Side-chain choices in a minibinder for a DUF1330 protein

The starting design is a helical minibinder of 88 residues, modelled with its helices 1 and 3 against a DUF1330 domain-containing protein from Cytophagales.

Target sequence: MLYFTQILFVNEGQEAVFHSFEDRVLPLLQRHRGELLYRVRPLKPAVVATAMGYPYEVHLVTFPTMADFEAYRDDPERLQHMPLKNQSIAKVLLIKGEQLS

Starting design: GRRLTPDEVLALFARGDYARVAEAAAEVLRAVEAGEEPEEDYVAILYAIFEHFLEEDVPRNPDARRFEGEYRRLRGEFKRLLERVRAR

A model of the two together, with the target as the first chain:
Amino acid sequence: MLYFTQILFVNEGQEAVFHSFEDRVLPLLQRHRGELLYRVRPLKPAVVATAMGYPYEVHLVTFPTMADFEAYRDDPERLQHMPLKNQSIAKVLLIKGEQLS
Amino acid sequence: GRRLTPDEVLALFARGDYARVAEAAAEVLRAVEAGEEPEEDYVAILYAIFEHFLEEDVPRNPDARRFEGEYRRLRGEFKRLLERVRAR
Repeated sequence: MLYFTQILFVNEGQEAVFHSFEDRVLPLLQRHRGELLYRVRPLKPAVVATAMGYPYEVHLVTFPTMADFEAYRDDPERLQHMPLKNQSIAKVLLIKGEQLS
Repeated sequence: GRRLTPDEVLALFARGDYARVAEAAAEVLRAVEAGEEPEEDYVAILYAIFEHFLEEDVPRNPDARRFEGEYRRLRGEFKRLLERVRAR
């Protein structure tokens, strides 16, 4: 089981476009055996310290294999929404990991 | 006819049907000129398409380059339209 953490930074004023992107791509996770475990939108006071700016959302997603993640990433239906991603997301930190316990 | 939905326009764009996307955008502009209030979401999605086209498709897709001038004009039109819609 692979665990992916995404720290998502959204361009100011583009939050509605970002939500539109999420509404279209997050449902595709289950097509590729993916699961969204956490989706949090932290308020600024919840960010105690940062060297990267304030995240708009933080996601924790799992996939059984790397091939499952790649199939989701490269899903043609997901890819058709890249204009929404590119307009709204300023940057993403994507971390791949494994559960140790 | 029925106006294309945001999802239909995104699908057309993803297939490289730049002419039909431009037609959909022109229909929005004509409707605005005739006094219709456009949906903010639809205007924003079309604007995002024009931005993506100019930044990603033109450099990488020879078929896109013949539409570059038209899409630059549409981006300018939709930037102004989006600003107007959001100011309301």

Binder residues L10, F13, A48, I49 and H52 gather around target P83, while I45 rests on target L84 and A14 on target Q80. Y47 and A48 meet target Q87. Among the polar links, D7 forms a salt bridge with target R24, and D41 and H52 hydrogen-bond to target S20 and N86, respectively.

All structures here are computed, and each effect on binding is a prediction drawn from a model's assessment of the interface, with nothing measured. Each candidate is made from the incumbent, the best design so far, and compared with it. Target residues are labelled as such; all others belong to the binder.

1. Problem: I45, in helix 3, rests on target L84. Does the I45E candidate bind more tightly than the incumbent? Solution: No, it is predicted to bind far less tightly, and is dropped. No reliable bound arrangement emerges. A charged carboxylate probably pays heavily for losing water beside a hydrophobic leucine.

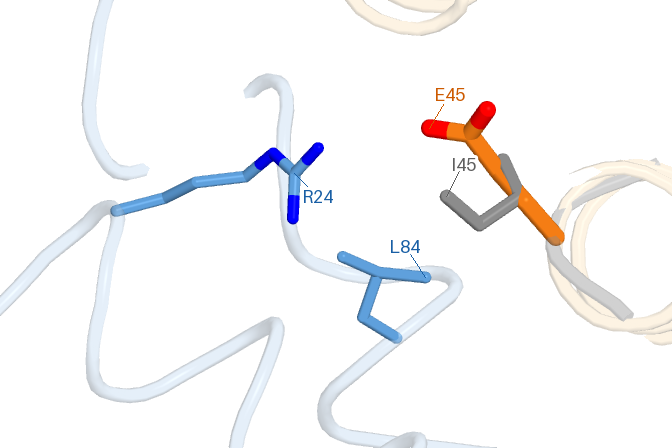
I45E laid onto the earlier design's pose, with the old side chain gray, the new one orange, and target R24 and L84 blue. The close-ups each come from a single predicted structure, whose polar contacts are dashed; the text goes by what most predictions agree on, which may be fewer bonds.

2. Problem: L10, in helix 1, lies against target P83. L10F: keep or toss, binding-wise? Solution: Toss; predicted binding worsens. The candidate cannot be placed with confidence, so its contacts are unknown. Phenylalanine is still hydrophobic, which suggests that its size or shape is the difficulty.

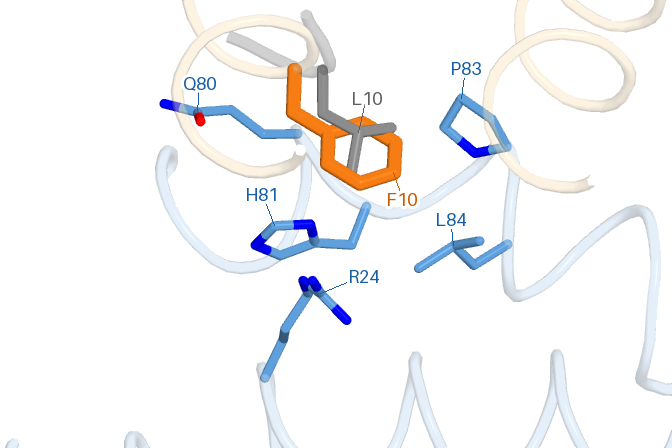
L10F with target R24, Q80, H81, P83 and L84.

3. Problem: In helix 3, A48 touches target P83 and Q87, while H52 contacts target M82 and P83 and hydrogen-bonds to target N86. What do A48L and H52F together do to complex formation? Solution: It is predicted to be disfavoured, so the incumbent stays. The binding geometry is uncertain. Leucine may crowd the interface and phenylalanine cannot keep the hydrogen bond, but this pair does not separate the effects.

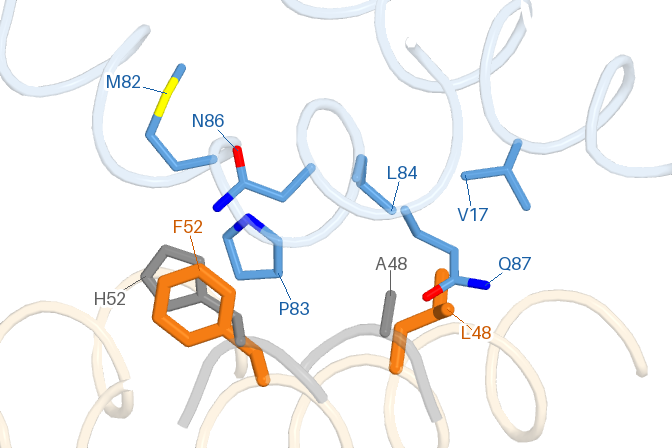
A48L and H52F with target V17, M82, P83, L84, N86 and Q87.

4. Problem: E51, in helix 3, only grazes target Q87. Would you expect E51N to destabilise the complex? Solution: No, the complex is predicted to be greatly stabilised, and E51N is carried forward. N51 hydrogen-bonds to target Q87. The shorter, neutral amide probably meets that glutamine at a better distance and angle.

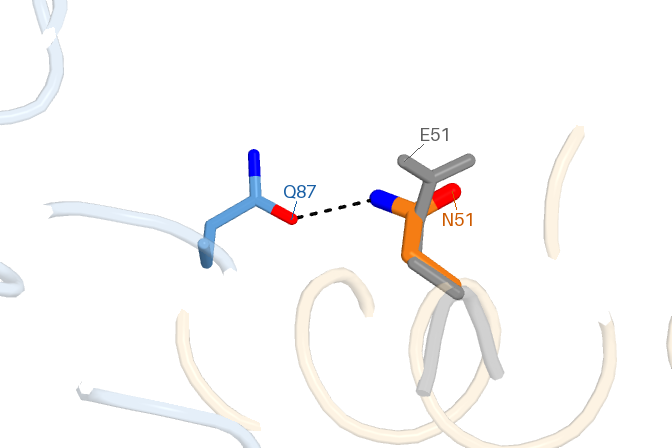
E51N beside target Q87.

5. Problem: The methyl group of A48 sits against target P83 and Q87. Would you expect A48L alone to help the binder engage? Solution: No, it is expected to hinder engagement severely, and alanine stays. No convincing pose is found. Leucine likely needs more room than this close approach allows.

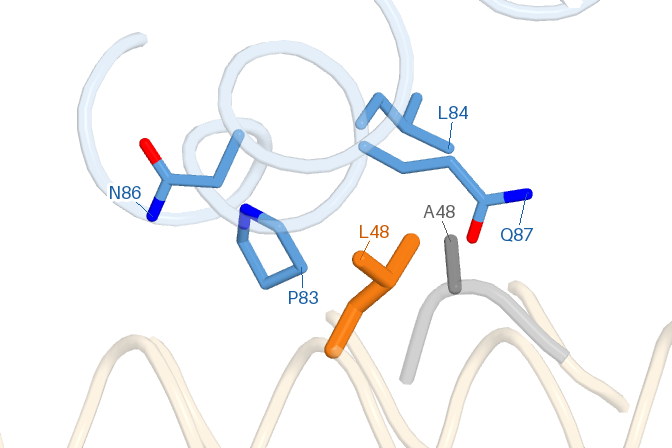
A48L with target P83, L84, N86 and Q87.

6. Problem: In helix 3, D41 hydrogen-bonds to target S20, and A48 contacts target P83 and Q87. Do D41E and A48S together weaken or strengthen the association? Solution: They strengthen it in the prediction, and both join the incumbent. E41 keeps the hydrogen bond and adds a salt bridge to target R24, while S48 rests on target Q87. Glutamate's longer reach is a plausible reason, although this candidate cannot assign the credit.

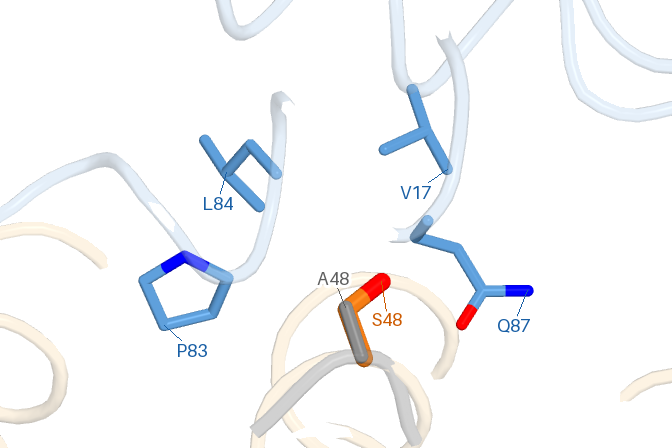
A48S with target V17, P83, L84 and Q87.

7. Problem: I45 contacts target L84. Does the I45L candidate bind more tightly than the incumbent? Solution: No, computed binding is much weaker, so isoleucine stays. There is no dependable pose to inspect. Both residues are hydrophobic and equal in size, so the fit probably depends on where the side chain branches.

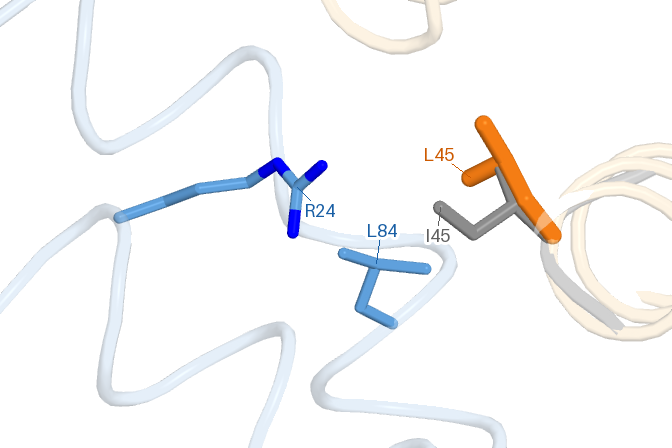
I45L laid onto the earlier design's pose, near target R24 and L84.

8. Problem: E41 hydrogen-bonds to target S20 and pairs with the charge of target R24. E41Q: keep or toss? Solution: Toss; binding is predicted to worsen. Q41 retains the hydrogen bond but loses the salt bridge. Glutamine has about the same reach, which points to the negative charge as useful here.

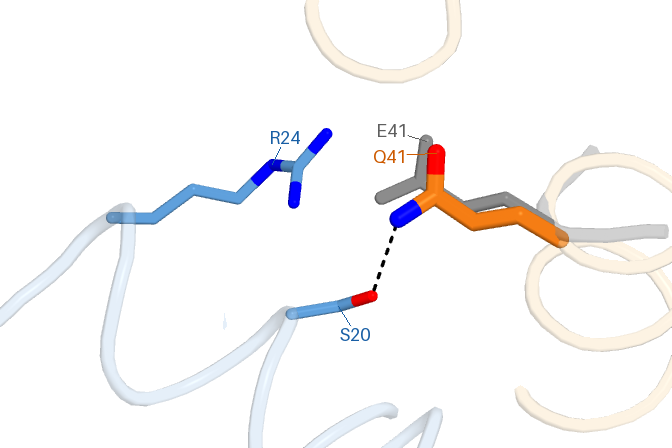
E41Q with target S20 and R24.

9. Problem: H52 lies against target M82 and P83 and hydrogen-bonds to target N86. What outcome do you predict for H52Y on complex formation? Solution: Formation is predicted to be favoured, and this candidate becomes the incumbent. Y52 packs against all three residues without the hydrogen bond. The broader ring may cover this patch well enough to outweigh that loss.

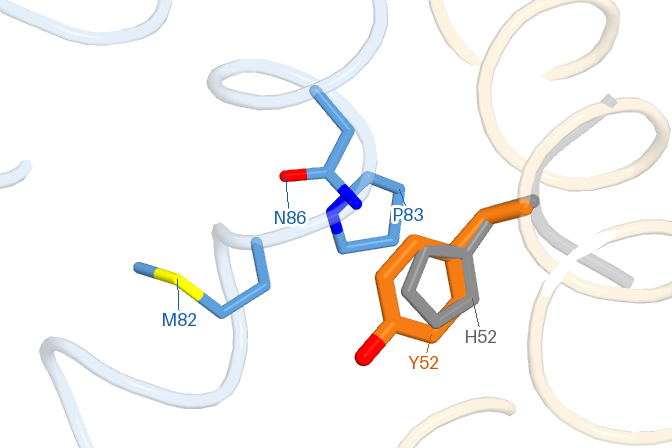
H52Y with target M82, P83 and N86.

10. Problem: D63, in helix 4, makes no lasting contact with the target. Would you expect D63E to destabilise the complex? Solution: No, predicted stability stays about the same, and the incumbent stands. E63 also finds no steady partner, so a longer side chain of the same charge presumably changes little.

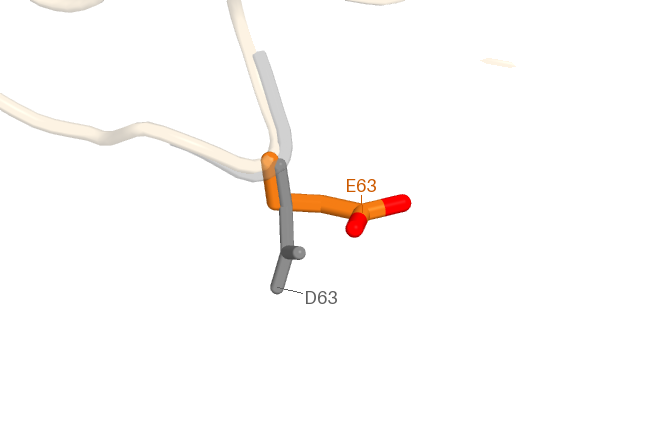
D63E, with no target residue close enough to be drawn.

11. Problem: In the incumbent, L10 now rests on target L84, and Y52 covers target M82, P83 and N86. Would you expect L10E with Y52M to help engagement? Solution: No, the pair is predicted to hinder it greatly, and is discarded. The binder's placement becomes uncertain. A charge in a hydrophobic contact, the loss of the aromatic ring, or both could be responsible.

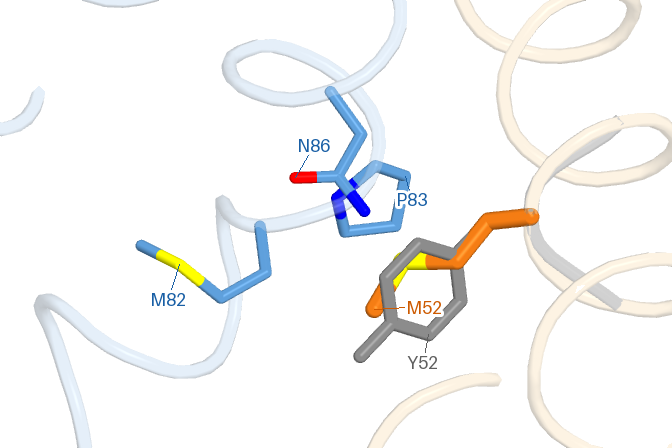
Y52M laid onto the earlier design's pose, with target M82, P83 and N86.

12. Problem: R86, in helix 4, brushes target G13 and Q14. Does R86Q weaken or strengthen the association? Solution: It does neither appreciably in the prediction, and is not kept. Q86 only skims target G13. Such light contact with this target loop probably contributes little.

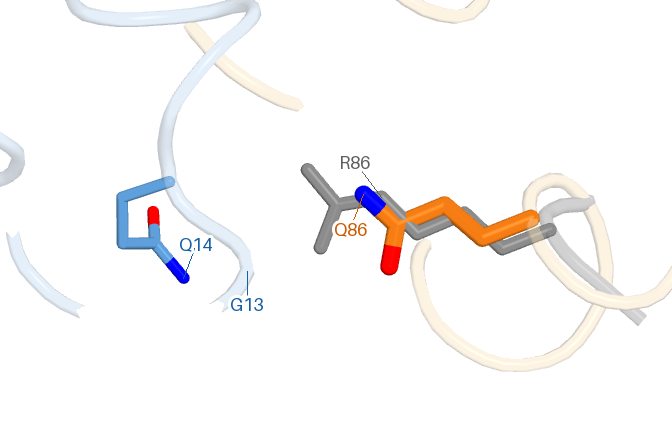
R86Q with target G13 and Q14.

13. Problem: F50 lies in helix 3 without a consistent target contact. Does the F50L candidate bind more tightly than the incumbent? Solution: No, it is predicted to bind about as tightly, and F50 stays. L50 likewise has no steady contact, and the smaller hydrophobic residue seems to be tolerated.

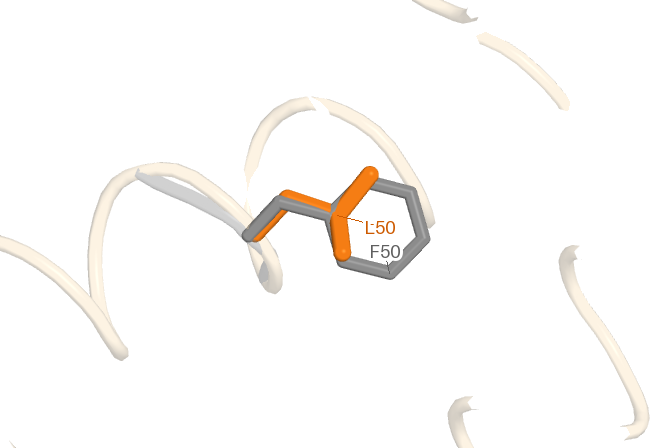
F50L, with no target residue near enough to show.

14. Problem: L10 contacts target L84 in the incumbent. L10F in this setting: keep or toss? Solution: Toss; modelled binding worsens again. F10 touches target R24, Q80, H81 and L84, but I45 loses its contact with target L84. The ring appears to gain its neighbours at the expense of more valuable packing.

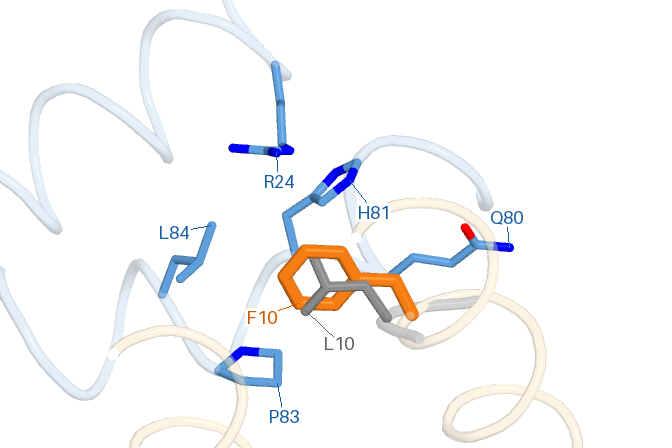
L10F among target R24, Q80, H81, P83 and L84.

15. Problem: S48 now touches target P83 and Q87, while E83, in helix 4, has no steady target partner. What do S48A and E83R together do to complex formation? Solution: They are predicted to leave it essentially unaffected, and neither is adopted. A48 rests on target Q87, and R83 gains no lasting contact. Unless the effects cancel, either small residue seems to suit position 48.

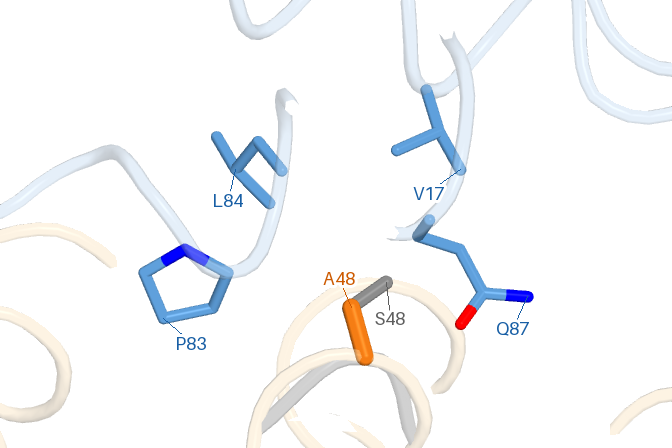
S48A with target V17, P83, L84 and Q87.

16. Problem: A11, in helix 1, scarcely reaches target Q80. Would you expect A11L to destabilise the complex? Solution: No, computed stability is about the same, and alanine stays. L11 does lie against target Q80, but hydrophobic contact with a polar glutamine may bring little benefit.

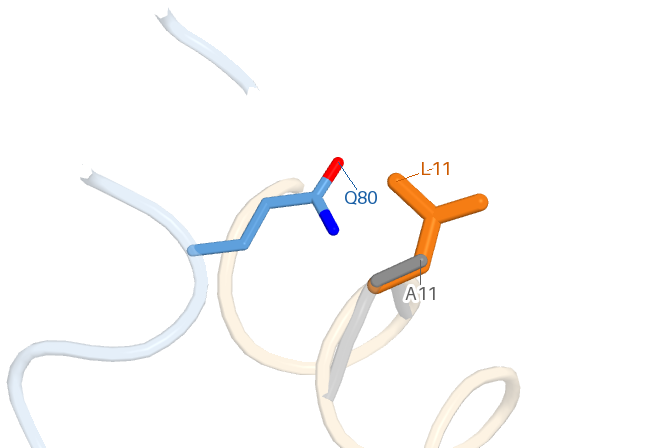
A11L beside target Q80.

17. Problem: D7, in helix 1, forms a salt bridge with target R24. Would you expect D7Q to help the binder engage? Solution: No, it is expected to hinder engagement, so D7 remains. Q7 makes only glancing contact with target R24, and L10 loses its packing against target L84. The charge pair may also help to position helix 1.

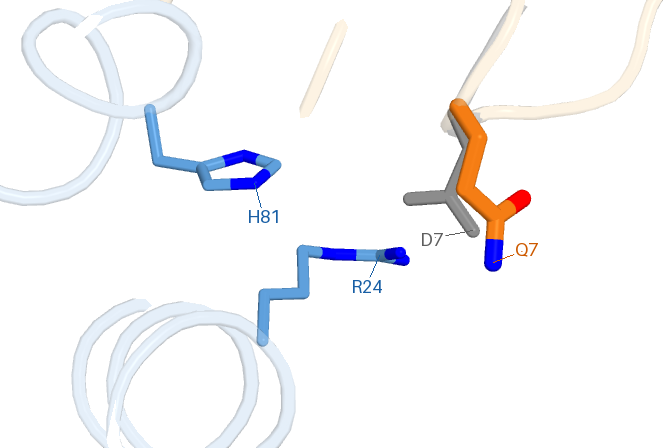
D7Q with target R24 and H81.

18. Problem: A14, in helix 1, sits against target Q80. Does A14S weaken or strengthen the association? Solution: Neither; the predicted association is much the same, and the incumbent holds. S14 keeps the contact, probably because serine is small enough to occupy the same space.

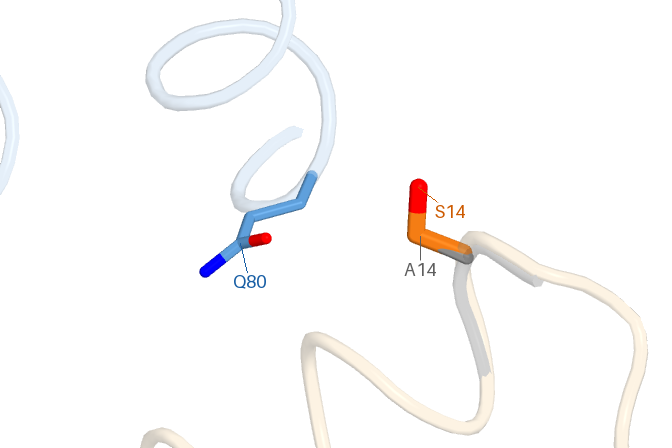
A14S beside target Q80.

19. Problem: A44, in helix 3, lightly touches target V17. Does the A44M candidate bind more tightly than the incumbent? Solution: No, it is predicted to bind about as tightly, and is set aside. M44 lies against target A16 and V17, while L10 loses contact with target L84. The gain and the loss may offset each other.

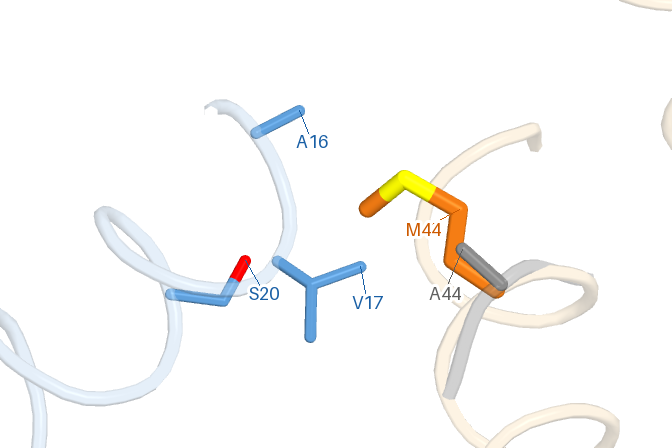
A44M with target A16, V17 and S20.

The best design overall is candidate 9, which carries D41E, A48S, E51N and H52Y. Its interface is modelled with confidence, and its predicted binding is far better than that of the starting design.

Final design: GRRLTPDEVLALFARGDYARVAEAAAEVLRAVEAGEEPEEEYVAILYSIFNYFLEEDVPRNPDARRFEGEYRRLRGEFKRLLERVRAR

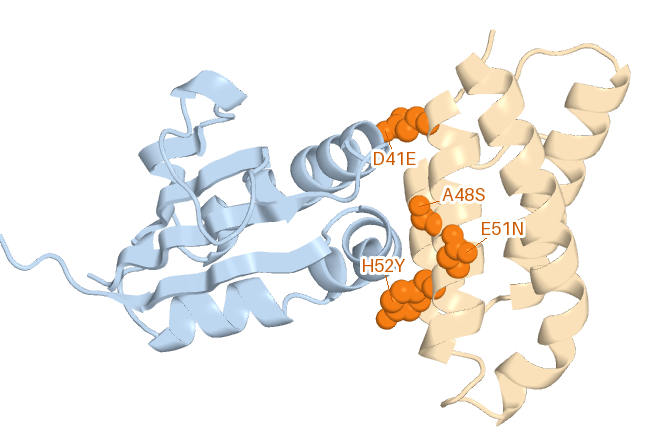
The whole final complex, with the target pale blue, the binder pale orange, and side chains that differ from the start as orange spheres.

For this target, the predictions favour closely fitted packing around target M82, P83 and L84, flanked by polar links. Leucine is preferred at binder position 10, isoleucine at 45, a small alanine or serine at 48, and tyrosine at 52. F13 and I49 also rest on target P83, although no mutation tests them. The favoured polar residues are aspartate at 7 and glutamate at 41, both paired with target R24, and asparagine at 51 for its hydrogen bond to target Q87.

The predictions argue against neutralising either acid, adding bulk at 10 or 48, or replacing I45 with glutamate or even leucine. Extra packing at 11 or 44 brings no clear predicted gain, nor do the mutations tried at 14, at 50 and in helix 4.